# A nanobody on the helices of cytochrome c oxidase assembly factor 6

The surface that the binder covered was mostly helical, with aromatic rings lying among long, charged side chains. It belonged to the cytochrome c oxidase assembly factor 6 homolog of placental mammals, and the binder was a nanobody (VHH). All structures and binding outcomes described here were computed, not measured.

Target sequence: MAAPSMKERQACWGARDLYWRCLDDNAEDAARCQKLRSSFEASCPQQWIKYFDKRRDYLKFKEKFEAGGFQSSQSTENS

Starting nanobody: QVQLQESGGGLVQPGGSLRLSCAASGSNFRLSDAGWYRQAPGKQREPVAISEKSGRTLYAEPVKGRFTISRDNAQNKVYLQMNSLKPEDTAVYYCWLDNEEEMIFSWGQGTQVTVSS

Residues were numbered sequentially along each chain, not by an antibody convention. A script chose swaps in the nanobody, and each candidate was built on the current lead and compared with it. The first lead was the starting design, which had no dependable position on the target.

## CDR1 and CDR2

The first candidate changed D to Y at position 33 in CDR1 and L to Y at position 58 in CDR2. Neither old residue had a known partner. The pair was expected to hurt and was dropped. Tyrosine offers both a ring and a hydrogen-bonding hydroxyl, but the binder remained unplaced, so no contact explained the decline.

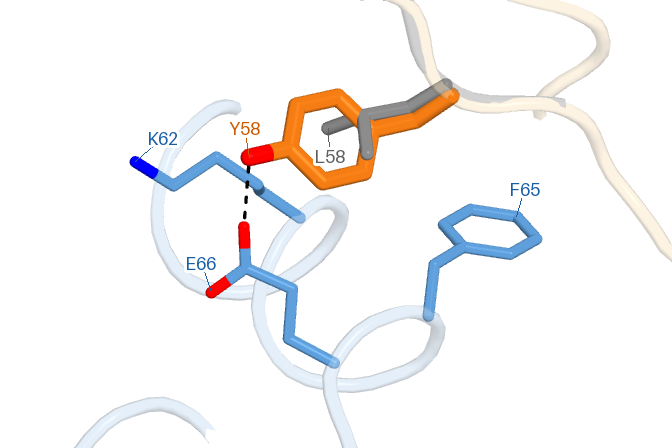
L to Y at position 58 near target K62, F65 and E66, with the old side chain gray, the new one orange and target residues blue. Here and below, any dashes link polar atoms that lie close in one sampled model; the text goes by what most predictions agree on, which may be fewer bonds.

The second candidate combined D to V at position 33, R to H at 56, Y to Q at 59 and, in CDR3, M to W at 103, all without established contacts. It was a poorer predicted binder. Two charges had gone and a flexible chain had become a bulky ring, but with the docking still uncertain, none could be singled out.

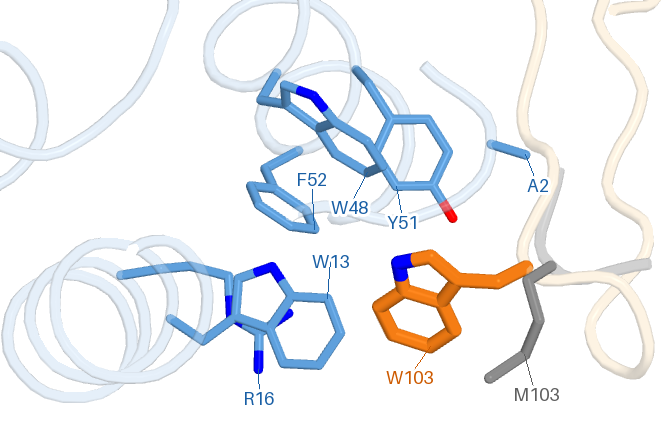
M to W at position 103, with target A2, W13, R16, W48, Y51 and F52.

Next came D to E at position 33, R to L at 56, L to F at 58 and Y to I at 59, again at sites with no assigned partners. This set was expected to hurt. The more hydrophobic CDR2 brought no reliable fit, and the starting design stayed in the lead.

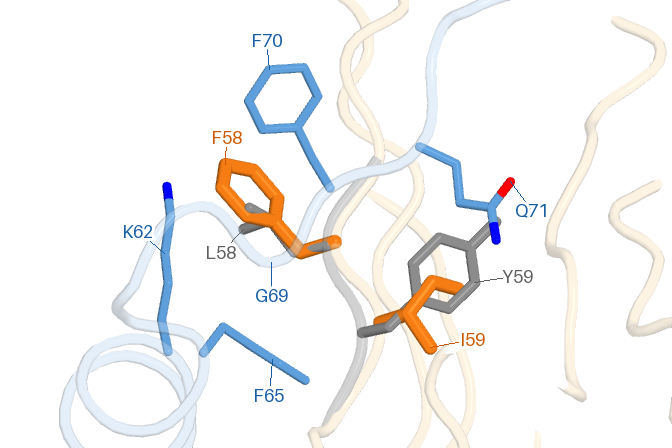
L to F at position 58 and Y to I at 59, with target K62, F65, G69, F70 and Q71.

## CDR3 and its neighbouring loops

The fourth candidate replaced two aspartates whose contacts were unknown: D to A at position 33 and D to Y at 98 in CDR3. The result was a poorer predicted binder, still without a settled orientation. Losing negative charge may have been costly against so basic a surface.

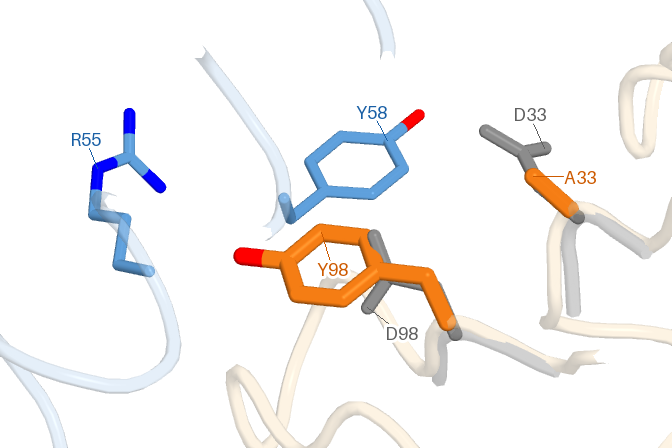
D to Y at position 98 and D to A at 33, beside target R55 and Y58.

The fifth made two conservative swaps, L to F at position 58 and D to E at 98, where neither old residue had a defined contact. Predicted binding was essentially unchanged, and the current lead was kept. One side chain stayed hydrophobic and the other acidic, and the complex remained ill defined.

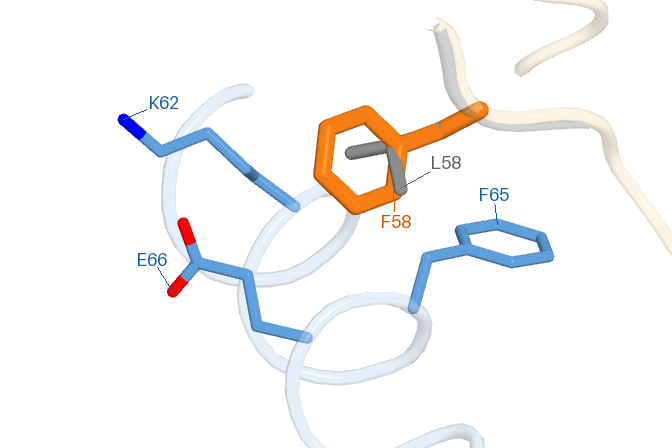
L to F at position 58, with target K62, F65 and E66.

In the sixth, D to E at position 98 joined three CDR2 swaps: I to H at 50, L to D at 58 and Y to E at 59. None of the old residues had an identified partner. Together the swaps were expected to hurt. No clear binding arrangement appeared, which suggested that simply adding acids was not enough.

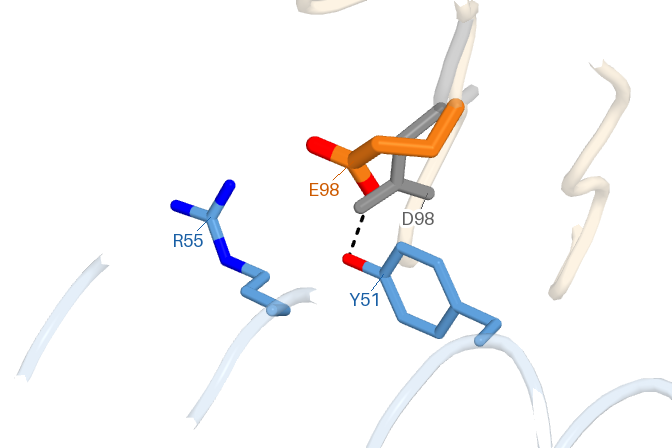
D to E at position 98, beside target Y51 and R55.

The seventh carried L to T at position 58 and three CDR3 swaps, N to L at 99, I to L at 104 and F to L at 105, all at sites without known contacts. It was a poorer predicted binder. The leucine-rich loop found no trustworthy placement, leaving the cause open.

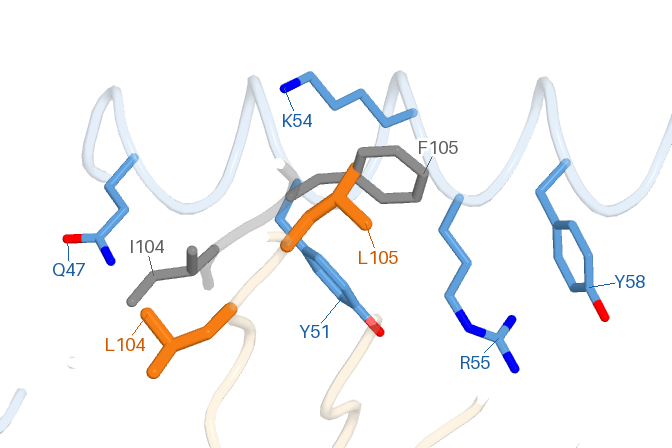
F to L at position 105 and I to L at 104, with target Q47, Y51, K54, R55 and Y58.

The eighth changed D to P at position 33 and D to W at 98, neither of which yet had a mapped partner. These swaps were expected to hurt, and the binder stayed unplaced. Proline restricts the backbone and tryptophan needs room, but as in the fourth candidate, the loss of both acids was another possible cause.

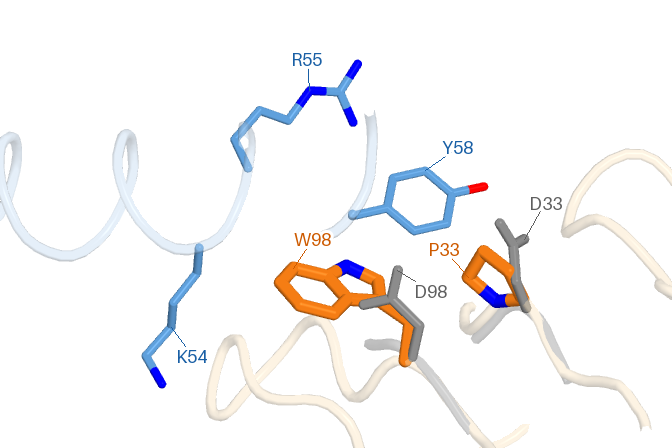
D to W at position 98 and D to P at 33, with target K54, R55 and Y58.

The ninth changed E to D at position 52 in CDR2 and F to E at 105 in CDR3, again with no contacts known for the old residues. It was a far better predicted binder and became the current lead, carrying both swaps forward.

The nanobody now had a defined place on the target. Its D52 formed a salt bridge with target K62, and its E105 formed another with target K54. Position 52 had been acidic all along, so any gain there probably came from the shorter reach of aspartate, while position 105 had acquired a charge complementary to lysine. Anchoring two loops may have fixed the orientation, though neither swap was tested alone.

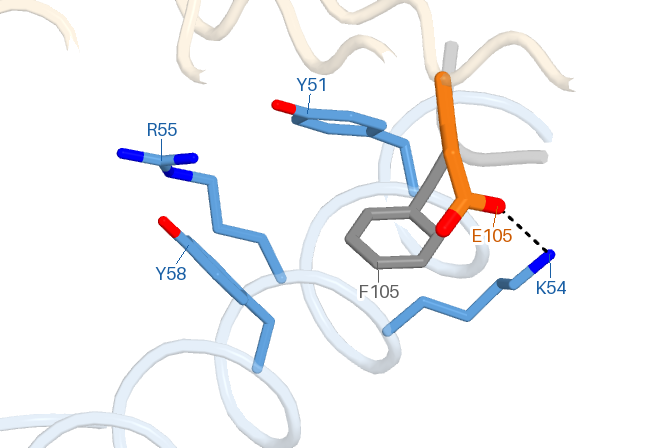
F to E at position 105, with target Y51, K54, R55 and Y58.

## The flanks of CDR2

The tenth candidate changed I to V at position 50 and Y to H at 59. The isoleucine had rested against target Y58, and the tyrosine had only grazed target F65. The pair was expected to make little difference and was not adopted. Both new residues kept those contacts, although binder A60 lost its contact with target F65. A smaller branched side chain apparently sufficed at position 50.

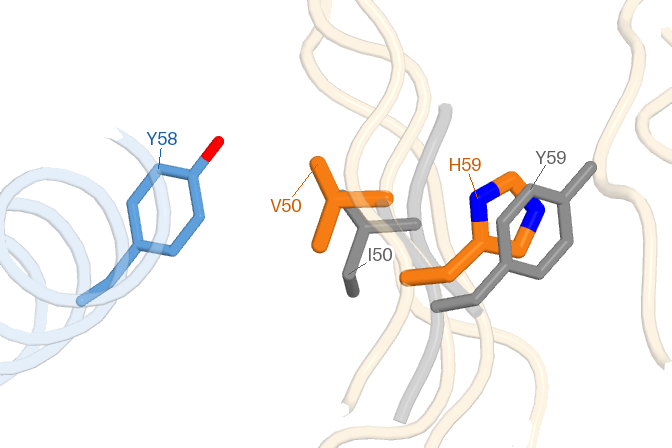
Y to H at position 59 and I to V at 50, with target Y58.

The eleventh combined I to V at position 50, L to S at 58, E to R at 101 and I to Y at 104. In the current lead, I50 lay against target Y58 and L58 against target K62 and E66. Binder E101 made a salt bridge and a backbone hydrogen bond with target R9, while I104 brushed target Y51. This candidate was a better predicted binder, and all four swaps passed into the new lead.

The nanobody shifted on the target. Binder V50 still met target Y58, S58 now lay against target F61, and Y104 only skimmed target Y51. Binder R101 kept the backbone hydrogen bond to target R9 but gave up the salt bridge. Elsewhere, binder A60 left target F65, and binder K53 was no longer close to the like charge of target R55. Relief of that repulsion may have outweighed the lost contacts, but no single swap could be credited.

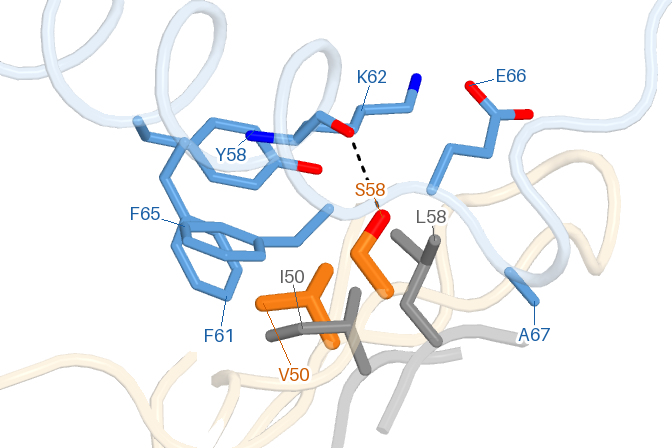
L to S at position 58 and I to V at 50, with target Y58, F61, K62, F65, E66 and A67.

The twelfth changed A to V at position 34 in CDR1 and Y to H at 59. The alanine had no lasting target contact, and the tyrosine lightly touched target F61 and F65. Predicted binding hardly moved, so the current lead stood. Binder V34 also made no consistent contact, and H59 grazed only target F65. Binder A60 regained target F65 and binder K64 hydrogen-bonded to its backbone, while S58 lost target F61. These changes at the rim may have roughly cancelled.

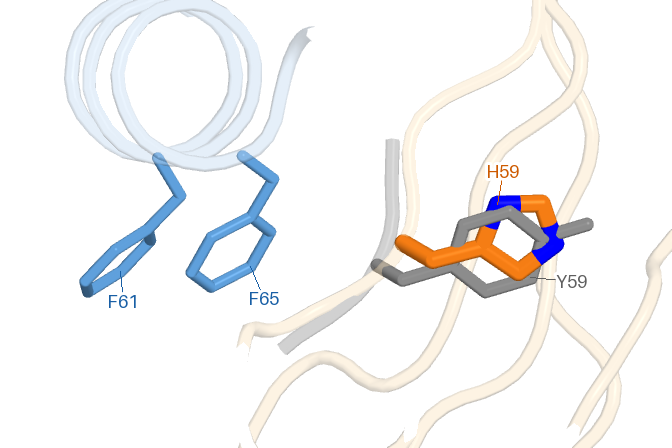
Y to H at position 59, beside target F61 and F65.

## CDR2 and the middle of CDR3

The thirteenth candidate changed V to Y at position 50 and E to T at 100. The valine had sat against target Y58. The glutamate had lain against target W13 and R55, formed salt bridges with target R16 and R55, and made a backbone hydrogen bond with target Y51. The swaps were expected to hurt badly. The binder lost its defined placement, and the candidate was discarded. Threonine lacks the charge and length to join the arginines, and tyrosine may have crowded a site that had accepted isoleucine and valine.

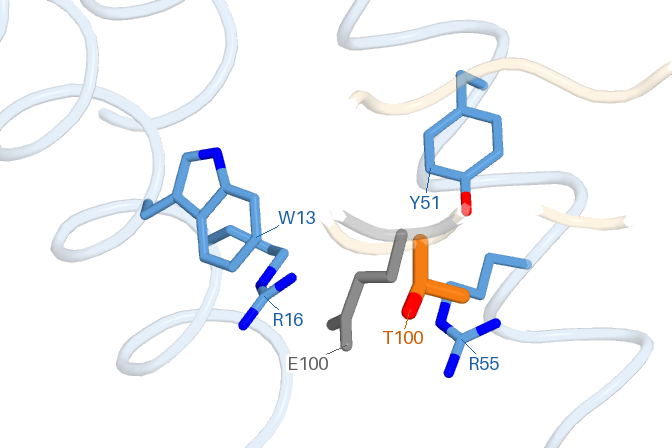
E to T at position 100, overlaid on the earlier complex, with target W13, R16, Y51 and R55.

The fourteenth carried D to Q at position 52, S to L at 58, Y to D at 59 and D to N at 98. Binder D52 had paired with target K62, S58 had touched target F61, and Y59 had grazed target F61 and F65. Binder D98 had lain against target Y51, hydrogen-bonding to it and forming a salt bridge with target R55. This was a much poorer predicted binder, with no reliable docking. Amides can hydrogen-bond but cannot make salt bridges, so neutralizing positions 52 and 98 was a plausible cause. Leucine at 58 was less suspect, having been present in an earlier docked lead.

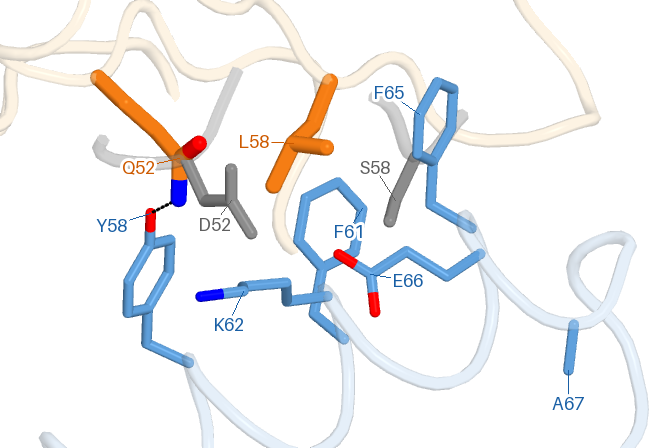
S to L at position 58 and D to Q at 52, with target Y58, F61, K62, F65, E66 and A67.

The fifteenth changed E to D at position 100 and R to P at 101. The glutamate had bridged target R16 and R55 and contacted W13 and Y51 there, while the arginine had made the backbone hydrogen bond with target R9. The pair was expected to hurt greatly, and the binder's position again became uncertain. Aspartate kept the charge but may have been too short. Proline, which has no backbone NH, may also have distorted the loop.

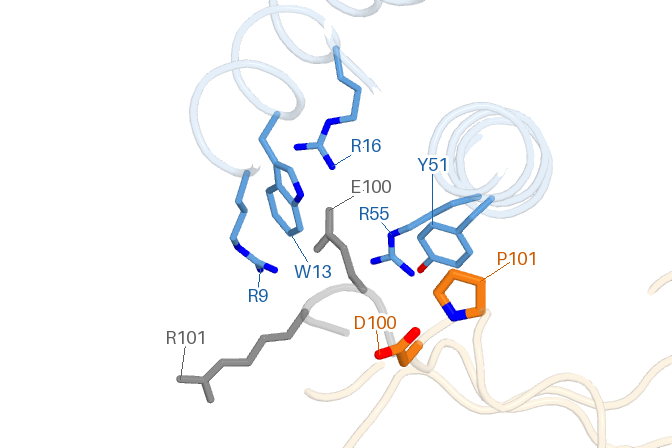
E to D at position 100 and R to P at 101, overlaid on the earlier complex, with target R9, W13, R16, Y51 and R55.

The sixteenth made the swaps D to E at position 52, S to L at 58, R to S at 101 and E to F at 105. The old residues had engaged target K62, F61, R9 and K54, respectively. A far poorer predicted binder resulted, with no well-defined interface. Both swaps of the ninth candidate had been reversed, which supported their joint importance, although the other two changes could have contributed.

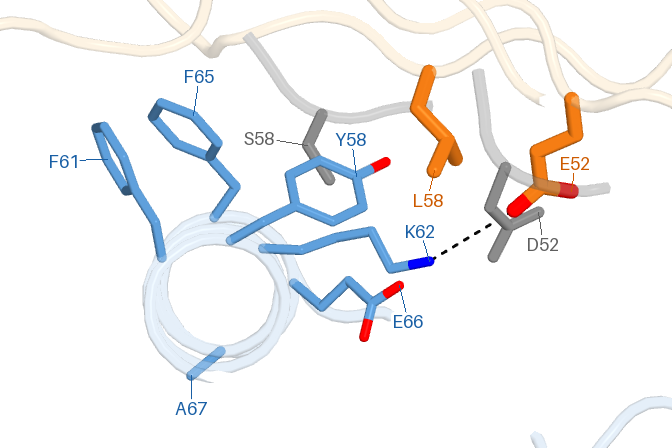
S to L at position 58 and D to E at 52, with target Y58, F61, K62, F65, E66 and A67.

## What the target surface wanted

The best design was the eleventh candidate, which differed from the start by V50, D52, S58, R101, Y104 and E105. It was a far better predicted binder than the starting nanobody, though its modelled interface was only moderately certain.

Final nanobody: QVQLQESGGGLVQPGGSLRLSCAASGSNFRLSDAGWYRQAPGKQREPVAVSDKSGRTSYAEPVKGRFTISRDNAQNKVYLQMNSLKPEDTAVYYCWLDNEREMYESWGQGTQVTVSS

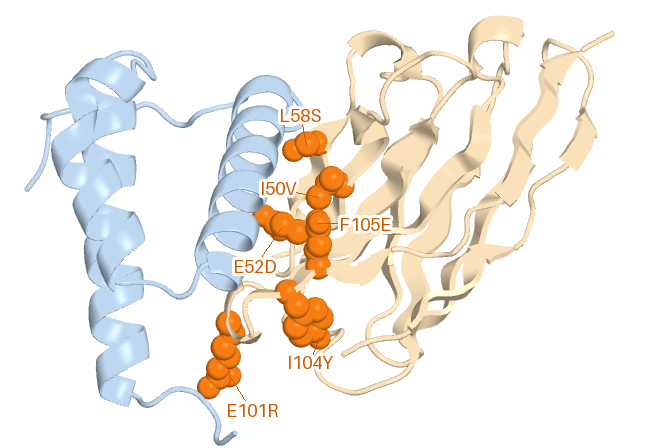
The whole final complex, with the target pale blue, the binder pale orange and side chains that differ from the start as orange spheres.

The predictions favored acids placed to meet the target's basic residues. Binder D52 paired with target K62, E105 with target K54, D33 and D98 with target R55, and E100 with target R16 and R55. Length seemed to matter as well as charge, with aspartate favored at 52 and glutamate at 100. Binder R56 supplied the opposite polarity for target E66.

The target's rings were covered by largely nonpolar side chains. Binder M103 lay among target W13, W48, Y51 and F52, and binder V50 and W96 met target Y58. Framework residues P47 and E61 rested on target F61 and F65, respectively, with binder S58 also touching F61. Positions 34 and 59 appeared tolerant of modest change, and position 101 kept its backbone bond with either charge.

Because swaps always came in groups, the cautions remained inferences. The predictions favored keeping the paired acids at their charge and length, and avoiding a bulky ring at position 50 or proline at 101.